Side-chain replacements in a minibinder against Flavobacterium dihydrolipoamide dehydrogenase

A phenylalanine in a helix of the target, dihydrolipoamide dehydrogenase from Flavobacterium, lay at the centre of the site addressed by this 68-residue minibinder. The sequence shown may represent one domain of the enzyme. All structures were computed, and each verdict rests on a prediction of the interface rather than on a measurement of binding.

Target sequence: MKKLLFTLSILSVALFSSCEGDPGPAGPPGTNIESEVFEVNGTFTPANQYQVFYDLNPAIFASDNVLVYELSGVDNGLAIWKLLPQVYFPFGDDRIMQFNYDFTREDFSIFVDGNFDLTTTPDANTFFNNRVFRIVIIPGFFSRGVARPDHNNYYETIAGYGINDQNVTILPQKQR

Starting binder: RIRFIVMNEITLEYLEDPENAKAFIEYLAEEMTPEQLEKYMEALAKELKKKGKEKVLKQLQEQLAKAQ

Predicted structure:
Amino acid sequence: MKKLLFTLSILSVALFSSCEGDPGPAGPPGTNIESEVFEVNGTFTPANQYQVFYDLNPAIFASDNVLVYELSGVDNGLAIWKLLPQVYFPFGDDRIMQFNYDFTREDFSIFVDGNFDLTTTPDANTFFNNRVFRIVIIPGFFSRGVARPDHNNYYETIAGYGINDQNVTILPQKQR
Amino acid sequence: RIRFIVMNEITLEYLEDPENAKAFIEYLAEEMTPEQLEKYMEALAKELKKKGKEKVLKQLQEQLAKAQ
């Protein structure tokens, strides 16, 4: 296979089972492990127009789907992941902020929209800083013969597709 | 470089069905030249043999031959 250049997986060790002890991070160049779940930490500012970009490298297949989940909390030590888009009413009135995303075969972005000028919100830092997302790539060949899990449920989704989130890759932000 | 699909337990069960194996070969072929697909299948064959999944491998090889 000319895919001997399947050389690089970025191994995330942010959250892992103690059963693995310390398998070590994926080796340097030469590991063939592909991550099935990616994690990003995004900060949304006027300077980046409230949009952050990340590379999909290697590129996904044309028929693949991308699901993005926001970390919305922790319950009894378990992360609560909510499928984007997610809409918030953060001020107790009719002002709305929304996280949403888009993707191509080669990248994806996560962005904030609102029905008001986001720069007028000094407390927006509590919604805009260090926001954690997980990205799940669903291979396009599953469109036949697999019962579709409820994509609103992160844990059901990864279980339904056999996706392993023990080795989550943390992606650096793409500079635009 | 081309994304290598993880052969997890759900994927392996899926590929036991001939129609699903065909769909998988078609999926790979959409993104690869015939040379790239041949090399991909050589790497996949090694993984499937290591996992004791020779039945899945034979199925995929049969569908690859039919697609050519």
């Amino acid at each position: 296979m000319k895919k001997l250049l399947f050389t690089l997986s970025i191994l995330s060790v942010a959250l892992f089972s103690s059963c693995e002890g310390d398998p070590g991070p994926a080796g340097p160049p030469g590991t063939n492990i592909e991550s099935e779940v990616f994690e990003v930490n995004g900060t949304f500012t006027p300077a980046n127009q409230y949009q952050v970009f990340y590379d999909l490298n290697p590129a996904i297949f044309a028929s693949d789907n991308v699901l993005v989940y926001e970390l919305s909390g922790v319950d009894n030590g378990l992360a609560i992941w909510k499928l984007l888009p997610q809409v918030y009413f953060p001020f107790g009135d009719d002002r709305i902020m929304q996280f949403n995303y888009d993707f191509t075969r080669e990248d994806f972005s996560i962005f904030v929209d609102g029905n008001f000028d986001l720069t007028t919100t000094p407390d927006a830092n509590t919604f805009f800083n260090n926001r954690v997302f997980r990205i799940v790539i669903i291979p396009g060949f599953f469109s036949r013969g697999v019962a579709r899990p409820d994509h609103n449920n992160y844990y059901e989704t990864i279980a339904g597709y056999g996706i392993n989130d023990q080795n989550v890759t943390i992606l650096p932000q793409k500079q635009r | 470089r081309i994304r290598f699909i993880v052969m997890n337990e759900i994927t392996l069960e899926y590929l036991e069905d001939p129609e699903n194996a065909k769909a998988f070969i078609e999926y790979l072929a959409e993104e690869m030249t015939p040379e790239q697909l041949e090399k991909y299948m050589e790497a996949l064959a090694k993984e499937l043999k290591k996992k004791g999944k020779e039945k899945v491998l034979k199925q995929l090889q049969e569908q690859l031959a039919k697609a050519q």

That phenylalanine, target F141, was met by the binder's N-terminal loop and first two helices. Target F142 and R144 shared its helix, while a loop bearing P58, F61 and D64 formed another part of the site. Each design was made from, and compared with, the incumbent, meaning the best design up to that point. Replacements always refer to the binder.

1. I10E with Y40T lowered predicted affinity. In the binder's first helix, I10 had rested against target F142, Y161 and G162, whereas glutamate reached only G162. Position 40, in the third helix, had no lasting contact in either form. The binder moved, and among other changes lost the contact of its Y14 with target V146 and of its L28 with target F61. A carboxylate probably suited the aromatic patch poorly, although Y40T may have contributed.

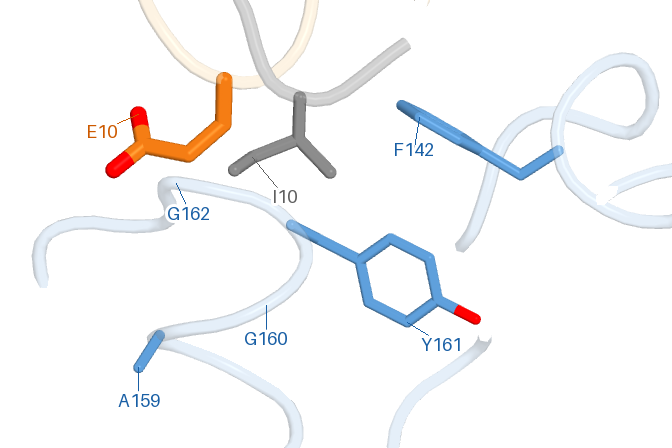
I10E beside target F142, Y161 and G162, with the old side chain in gray, the new one in orange and target residues in blue. Only one of the repeated predictions is pictured each time, with dashes for its possible hydrogen bonds; the text counts only contacts that most of the models share.

2. With E31A and E42Q, the modelled interaction was essentially unchanged, and the incumbent was kept. E31, in the second helix, had lain against target F61, hydrogen-bonded to the backbone of target A62 and formed a salt bridge with target R105. Alanine retained only the F61 contact, in a shifted pose, while position 42 stayed clear of the interface. The polar interactions of E31 therefore seemed dispensable.

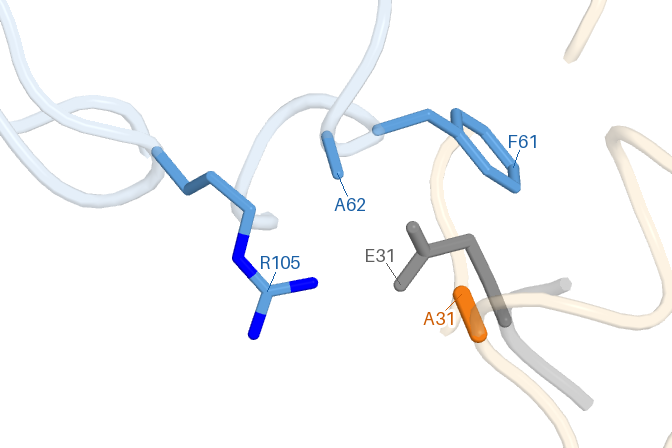
E31A with target F61, A62 and R105.

3. Combining I10G and E42K made predicted affinity fall steeply. The binder could not be placed reliably, so no new contacts could be read. Glycine removed the side chain that had met target F142, Y161 and G162, and it also tends to destabilize helices. This seemed a likelier cause than the charge reversal at position 42, away from the target, but the two were not separated.

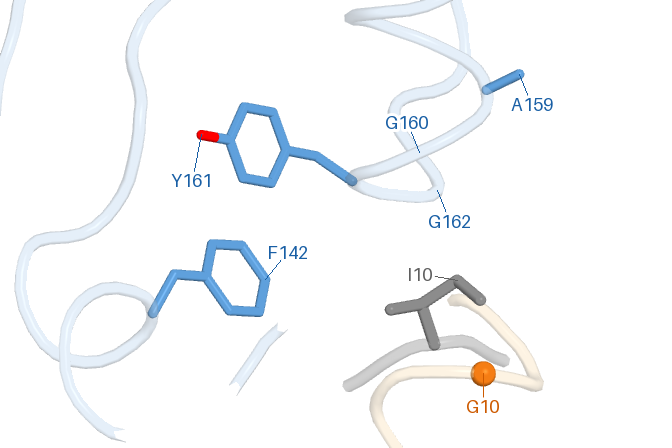
I10G near target F142, Y161 and G162.

4. I5K weakened the modelled interaction. I5, in the N-terminal loop, had leaned on target F141, but lysine only grazed target E36. As the binder repositioned, its V11-equivalent position, then T11, gained target F142, while its V6 lost target E36, its I10 lost target F142 and its N20 lost a hydrogen bond to target R144. A nonpolar side chain here appeared to help seat the neighbouring residues.

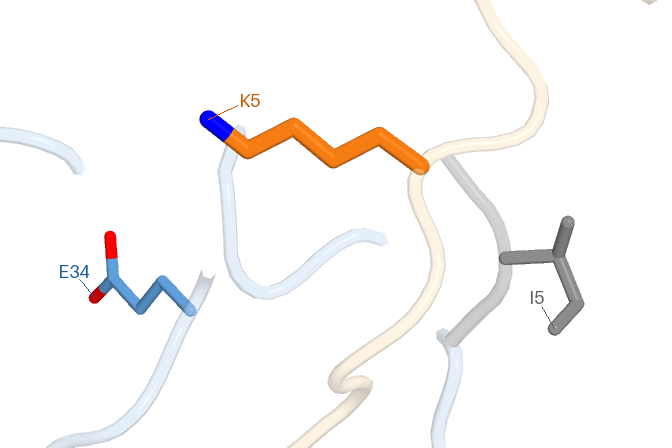
I5K near target E34, with the old binder superposed on the new pose.

5. Predicted affinity fell sharply after Y27S. From the second helix, Y27 had spanned target F61, D64, P139, G140 and F141 and hydrogen-bonded to D64. No dependable binding mode emerged for the variant. Serine kept a hydroxyl, but was presumably too short to reach the aspartate or fill the space between the two phenylalanines.

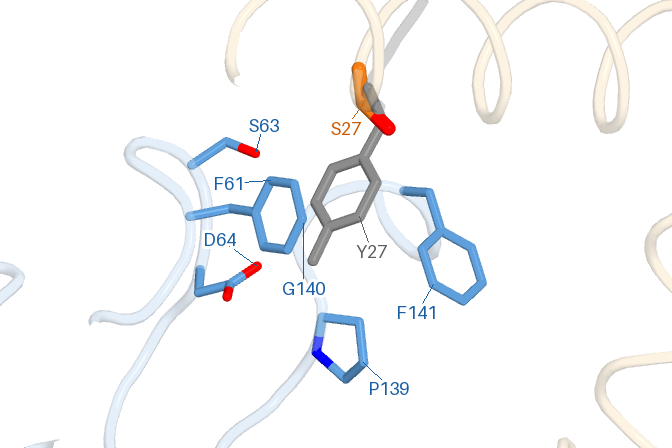
Y27S among target F61, D64, P139 and F141, with the variant superposed on the earlier pose.

6. Y27K left the modelled interaction much weaker. Again the binder's position was uncertain. Lysine offered length and a charge that might have paired with target D64, yet it did not stand in for tyrosine. Together with the serine result, this suggested that the site wanted a broad aromatic surface between target F61 and F141.

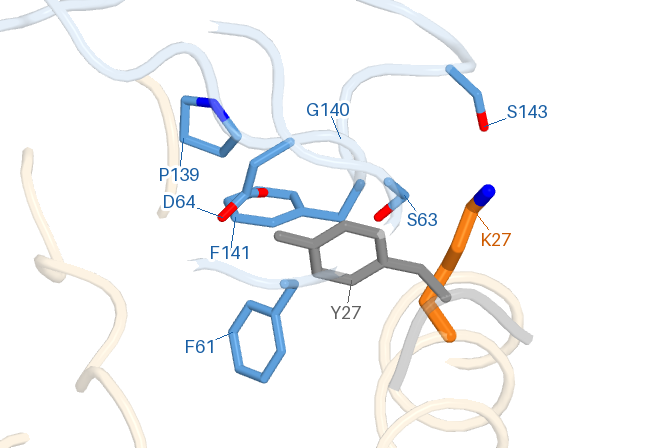
Y27K among target F61, D64, P139 and F141.

7. E30T produced a large fall in predicted affinity. E30, in the second helix, had only brushed target S63, yet the variant had no well-defined placement. So slight a contact did not explain the result. One possibility was that threonine, which branches close to the backbone, disturbed the helix carrying binder Y27.

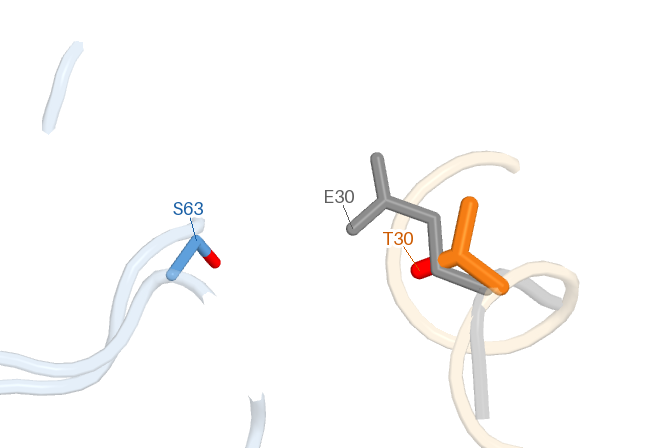
E30T near target S63, with the variant superposed on the earlier pose.

8. The modelled interaction became far weaker with N8Y and E31G. Binder N8, just ahead of the first helix, had hydrogen-bonded to the backbone of target Y161 and G162, an arrangement that a bulky tyrosine would be unlikely to reproduce. No reliable complex was obtained. Design 2 had tolerated losing the polar contacts of binder E31, which pointed toward N8Y, but glycine could also have loosened the second helix.

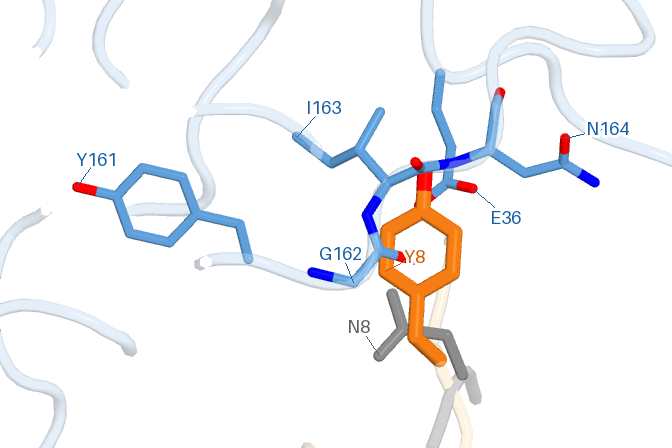
N8Y near target Y161, G162 and I163, with the variant superposed on the earlier pose.

9. Y14F with E31N raised predicted affinity, and this design became the incumbent. In the first helix, F14 kept the tyrosine's contacts with target F141, F142, G145 and V146, without its hydrogen bonds to the backbone of F141 and R144. N31 preserved the contact with target F61 and the bond to the backbone of target A62, but not the salt bridge to target R105. Binder I2 and I5 newly reached target F61, and binder N20 released target R144. Better nonpolar packing may have outweighed the lost polar interactions, though neither replacement could be credited alone.

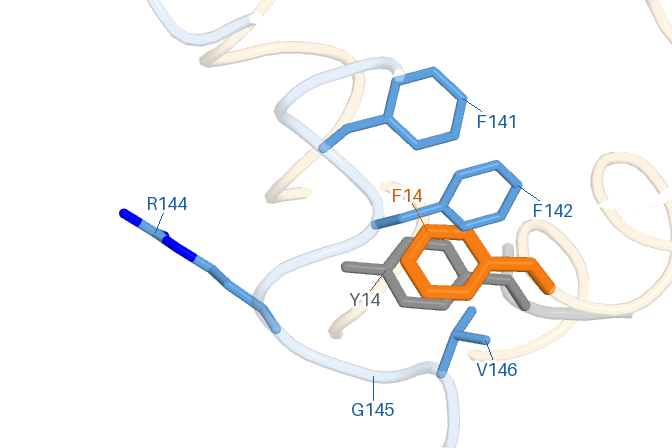
Y14F against target F141, F142, R144, G145 and V146.

10. R1E caused predicted affinity to fall heavily. In the new incumbent, the N-terminal arginine had formed a salt bridge with target E34 and lain against target P58. The variant could not be positioned with any certainty. Reversing the charge plausibly turned attraction to E34 into repulsion.

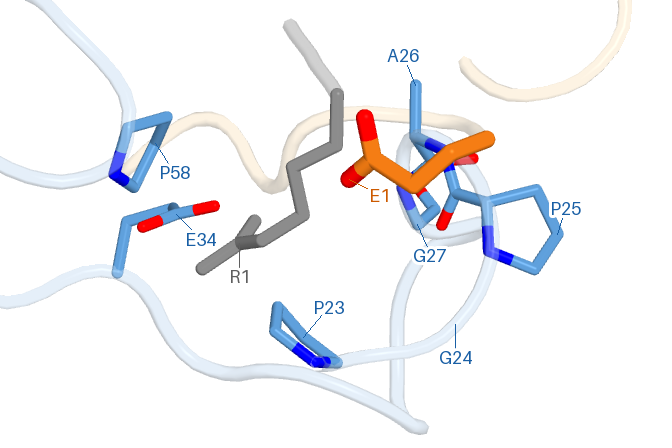
R1E near target E34 and P58, with the variant superposed on the earlier pose.

11. Pairing R1E with L15V greatly weakened the modelled interaction. This time E1 could be seen against target P58, without the salt bridge to target E34. Position 15, in the first helix, held no persistent contact before or after. Binder I10 gained target V146, while binder F14 lost target F142. Since R1E alone had been so costly, it was probably sufficient to account for the loss.

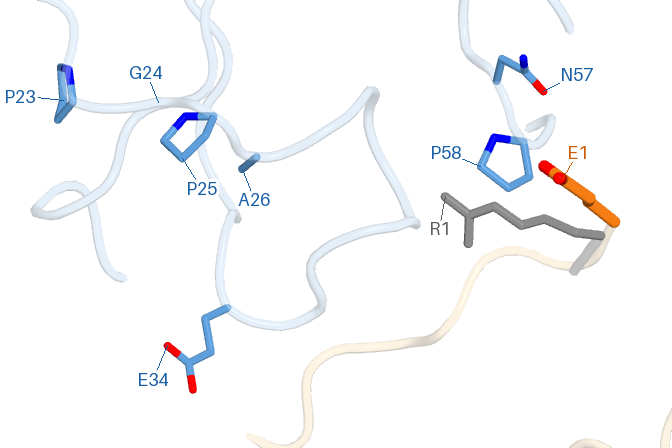
R1E with target E34, N57 and P58.

12. Under F4L, predicted affinity fell. F4, in the N-terminal loop, had rested on target P29, whereas leucine lay against target E34 instead. Aromatic rings often stack well on proline, and exchanging that pairing for a nonpolar group beside a carboxylate may have been unfavorable.

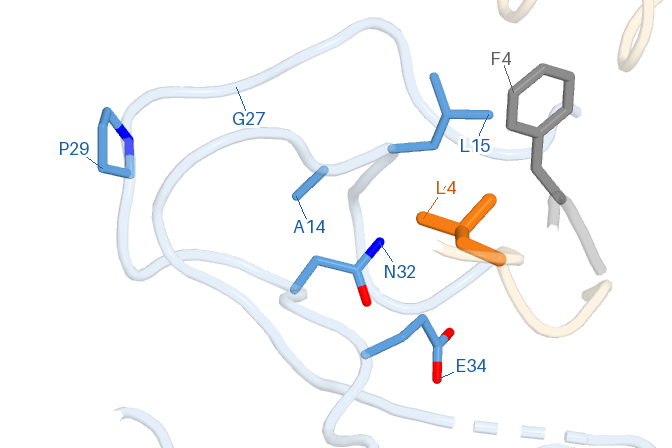
F4L near target G27, P29, N32 and E34.

13. F14L and L28I together made the modelled interaction much weaker. Binder F14 had covered target F141, F142, G145 and V146, and binder L28, in the second helix, had adjoined target F61. The variant lacked a trustworthy binding mode. Both replacements conserved hydrophobicity, so shape was the likely problem, whether through loss of the flat ring, altered branching at position 28, or both.

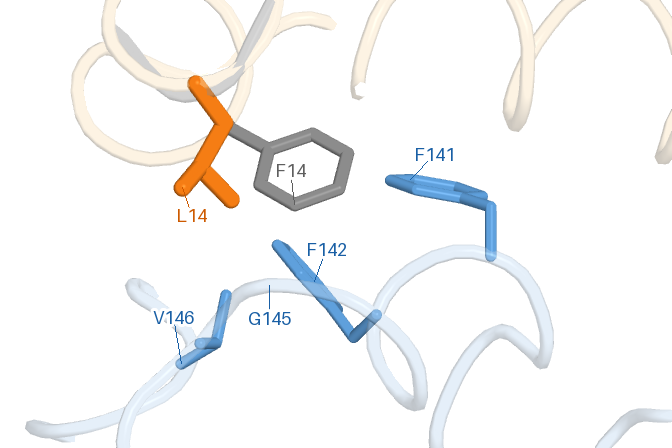
F14L by target F141, F142, G145 and V146, with the variant superposed on the earlier pose.

14. Predicted affinity rose with A43D, which joined Y14F and E31N in the incumbent. In the third helix, alanine had only skimmed target G27 and P28, while aspartate made contact with target P29. The longer side chain may have reached this proline-rich stretch more effectively. No hydrogen bond or salt bridge appeared, so the contacts did not establish a role for its charge.

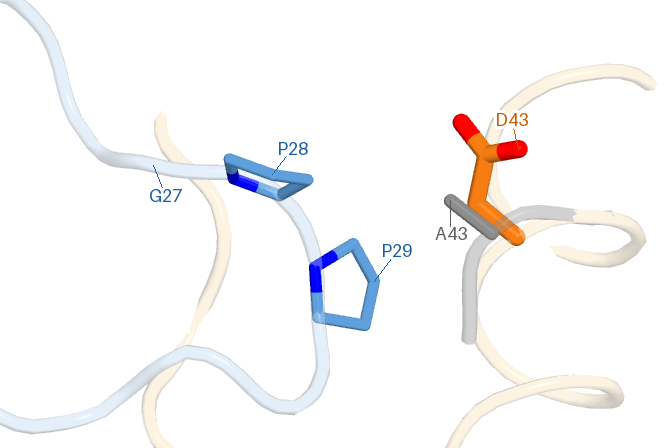
A43D beside target G27, P28 and P29.

15. R1E combined with I10V brought a steep fall in predicted affinity. R1 had by now been only marginally in touch with target P58, and E1 made no lasting contact. V10 held none of the contacts that isoleucine had made with target F142, Y161 and G162. The binder was displaced, separating its R3 from target P58, its I5 from target F61 and its F14 from target G145. Given the earlier results with R1E, the shorter valine could not be blamed on its own.

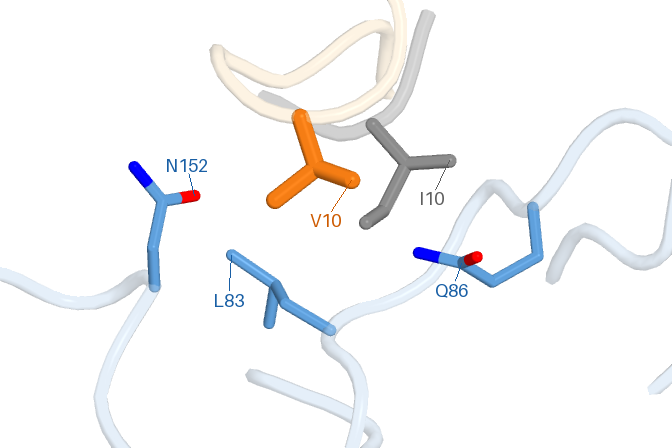
I10V near target L83, Q86 and N152, with the old binder superposed on the new pose.

16. T11V with A23I strengthened the modelled interaction, and both were retained. In the first helix, T11 had contacted target F141, and valine, similar in shape but lacking the hydroxyl, reached F142 as well. In the second helix, A23 had scarcely reached target F141 and R144, whereas isoleucine settled against both as the binder adjusted its position. Each added nonpolar surface around F141, a plausible source of the gain, but their shares were not resolved.

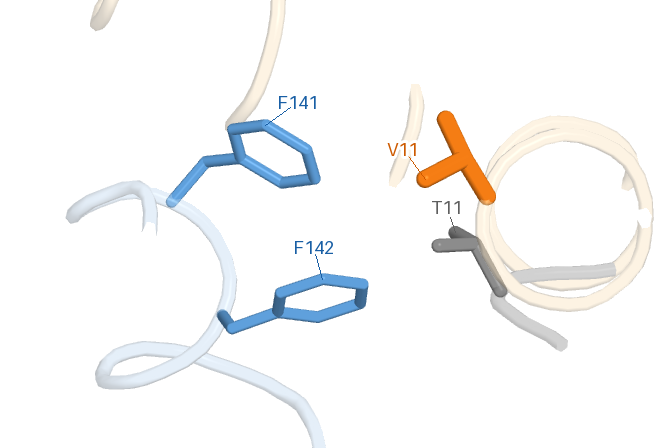
T11V against target F141 and F142.

Design 16 was the best overall, carrying T11V, Y14F, A23I, E31N and A43D. Its predicted affinity was far above that of the starting binder, and its interface was modelled with confidence. In it, binder R3 hydrogen-bonded to the backbone of target P58 and A59, and binder E30 formed a salt bridge with target R144. D43 was no longer among the main contacts.

Final binder: RIRFIVMNEIVLEFLEDPENAKIFIEYLAENMTPEQLEKYMEDLAKELKKKGKEKVLKQLQEQLAKAQ

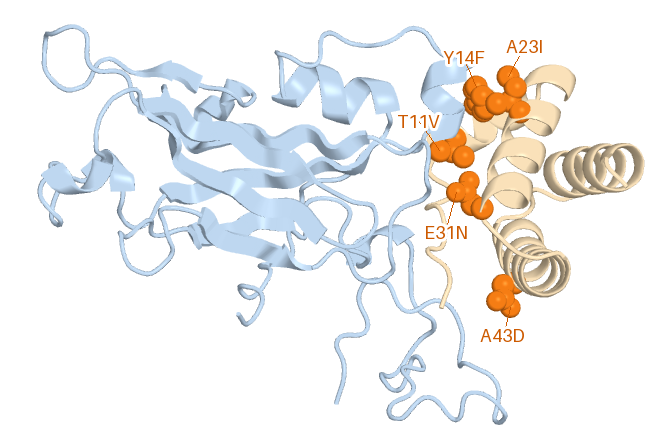
The final complex, with the target in pale blue, the binder in pale orange and side chains that differ from the start as orange spheres.

For this target, the predictions favored close nonpolar packing around target F141, F142 and F61. Binder Y27 bridged F61 and F141 while bonding to target D64, and aromatic residues at binder positions 14 and 24 also met F141. Aliphatic binder residues completed the surface, namely I5, I10, V11 and I23. The preferred designs kept binder N8 for the backbone of target Y161 and G162, along with binder R1, F4 and E30, and carried aspartate at position 43. The hydroxyl at position 14 and the charge at position 31 appeared expendable. The predictions argued against glutamate at binder position 1, lysine at 5, leucine at 4, serine or lysine at 27 and threonine at 30. Less directly, since other replacements came with them, they also disfavored smaller or charged residues at 10, tyrosine at 8, leucine at 14 and glycine within the contacting helices.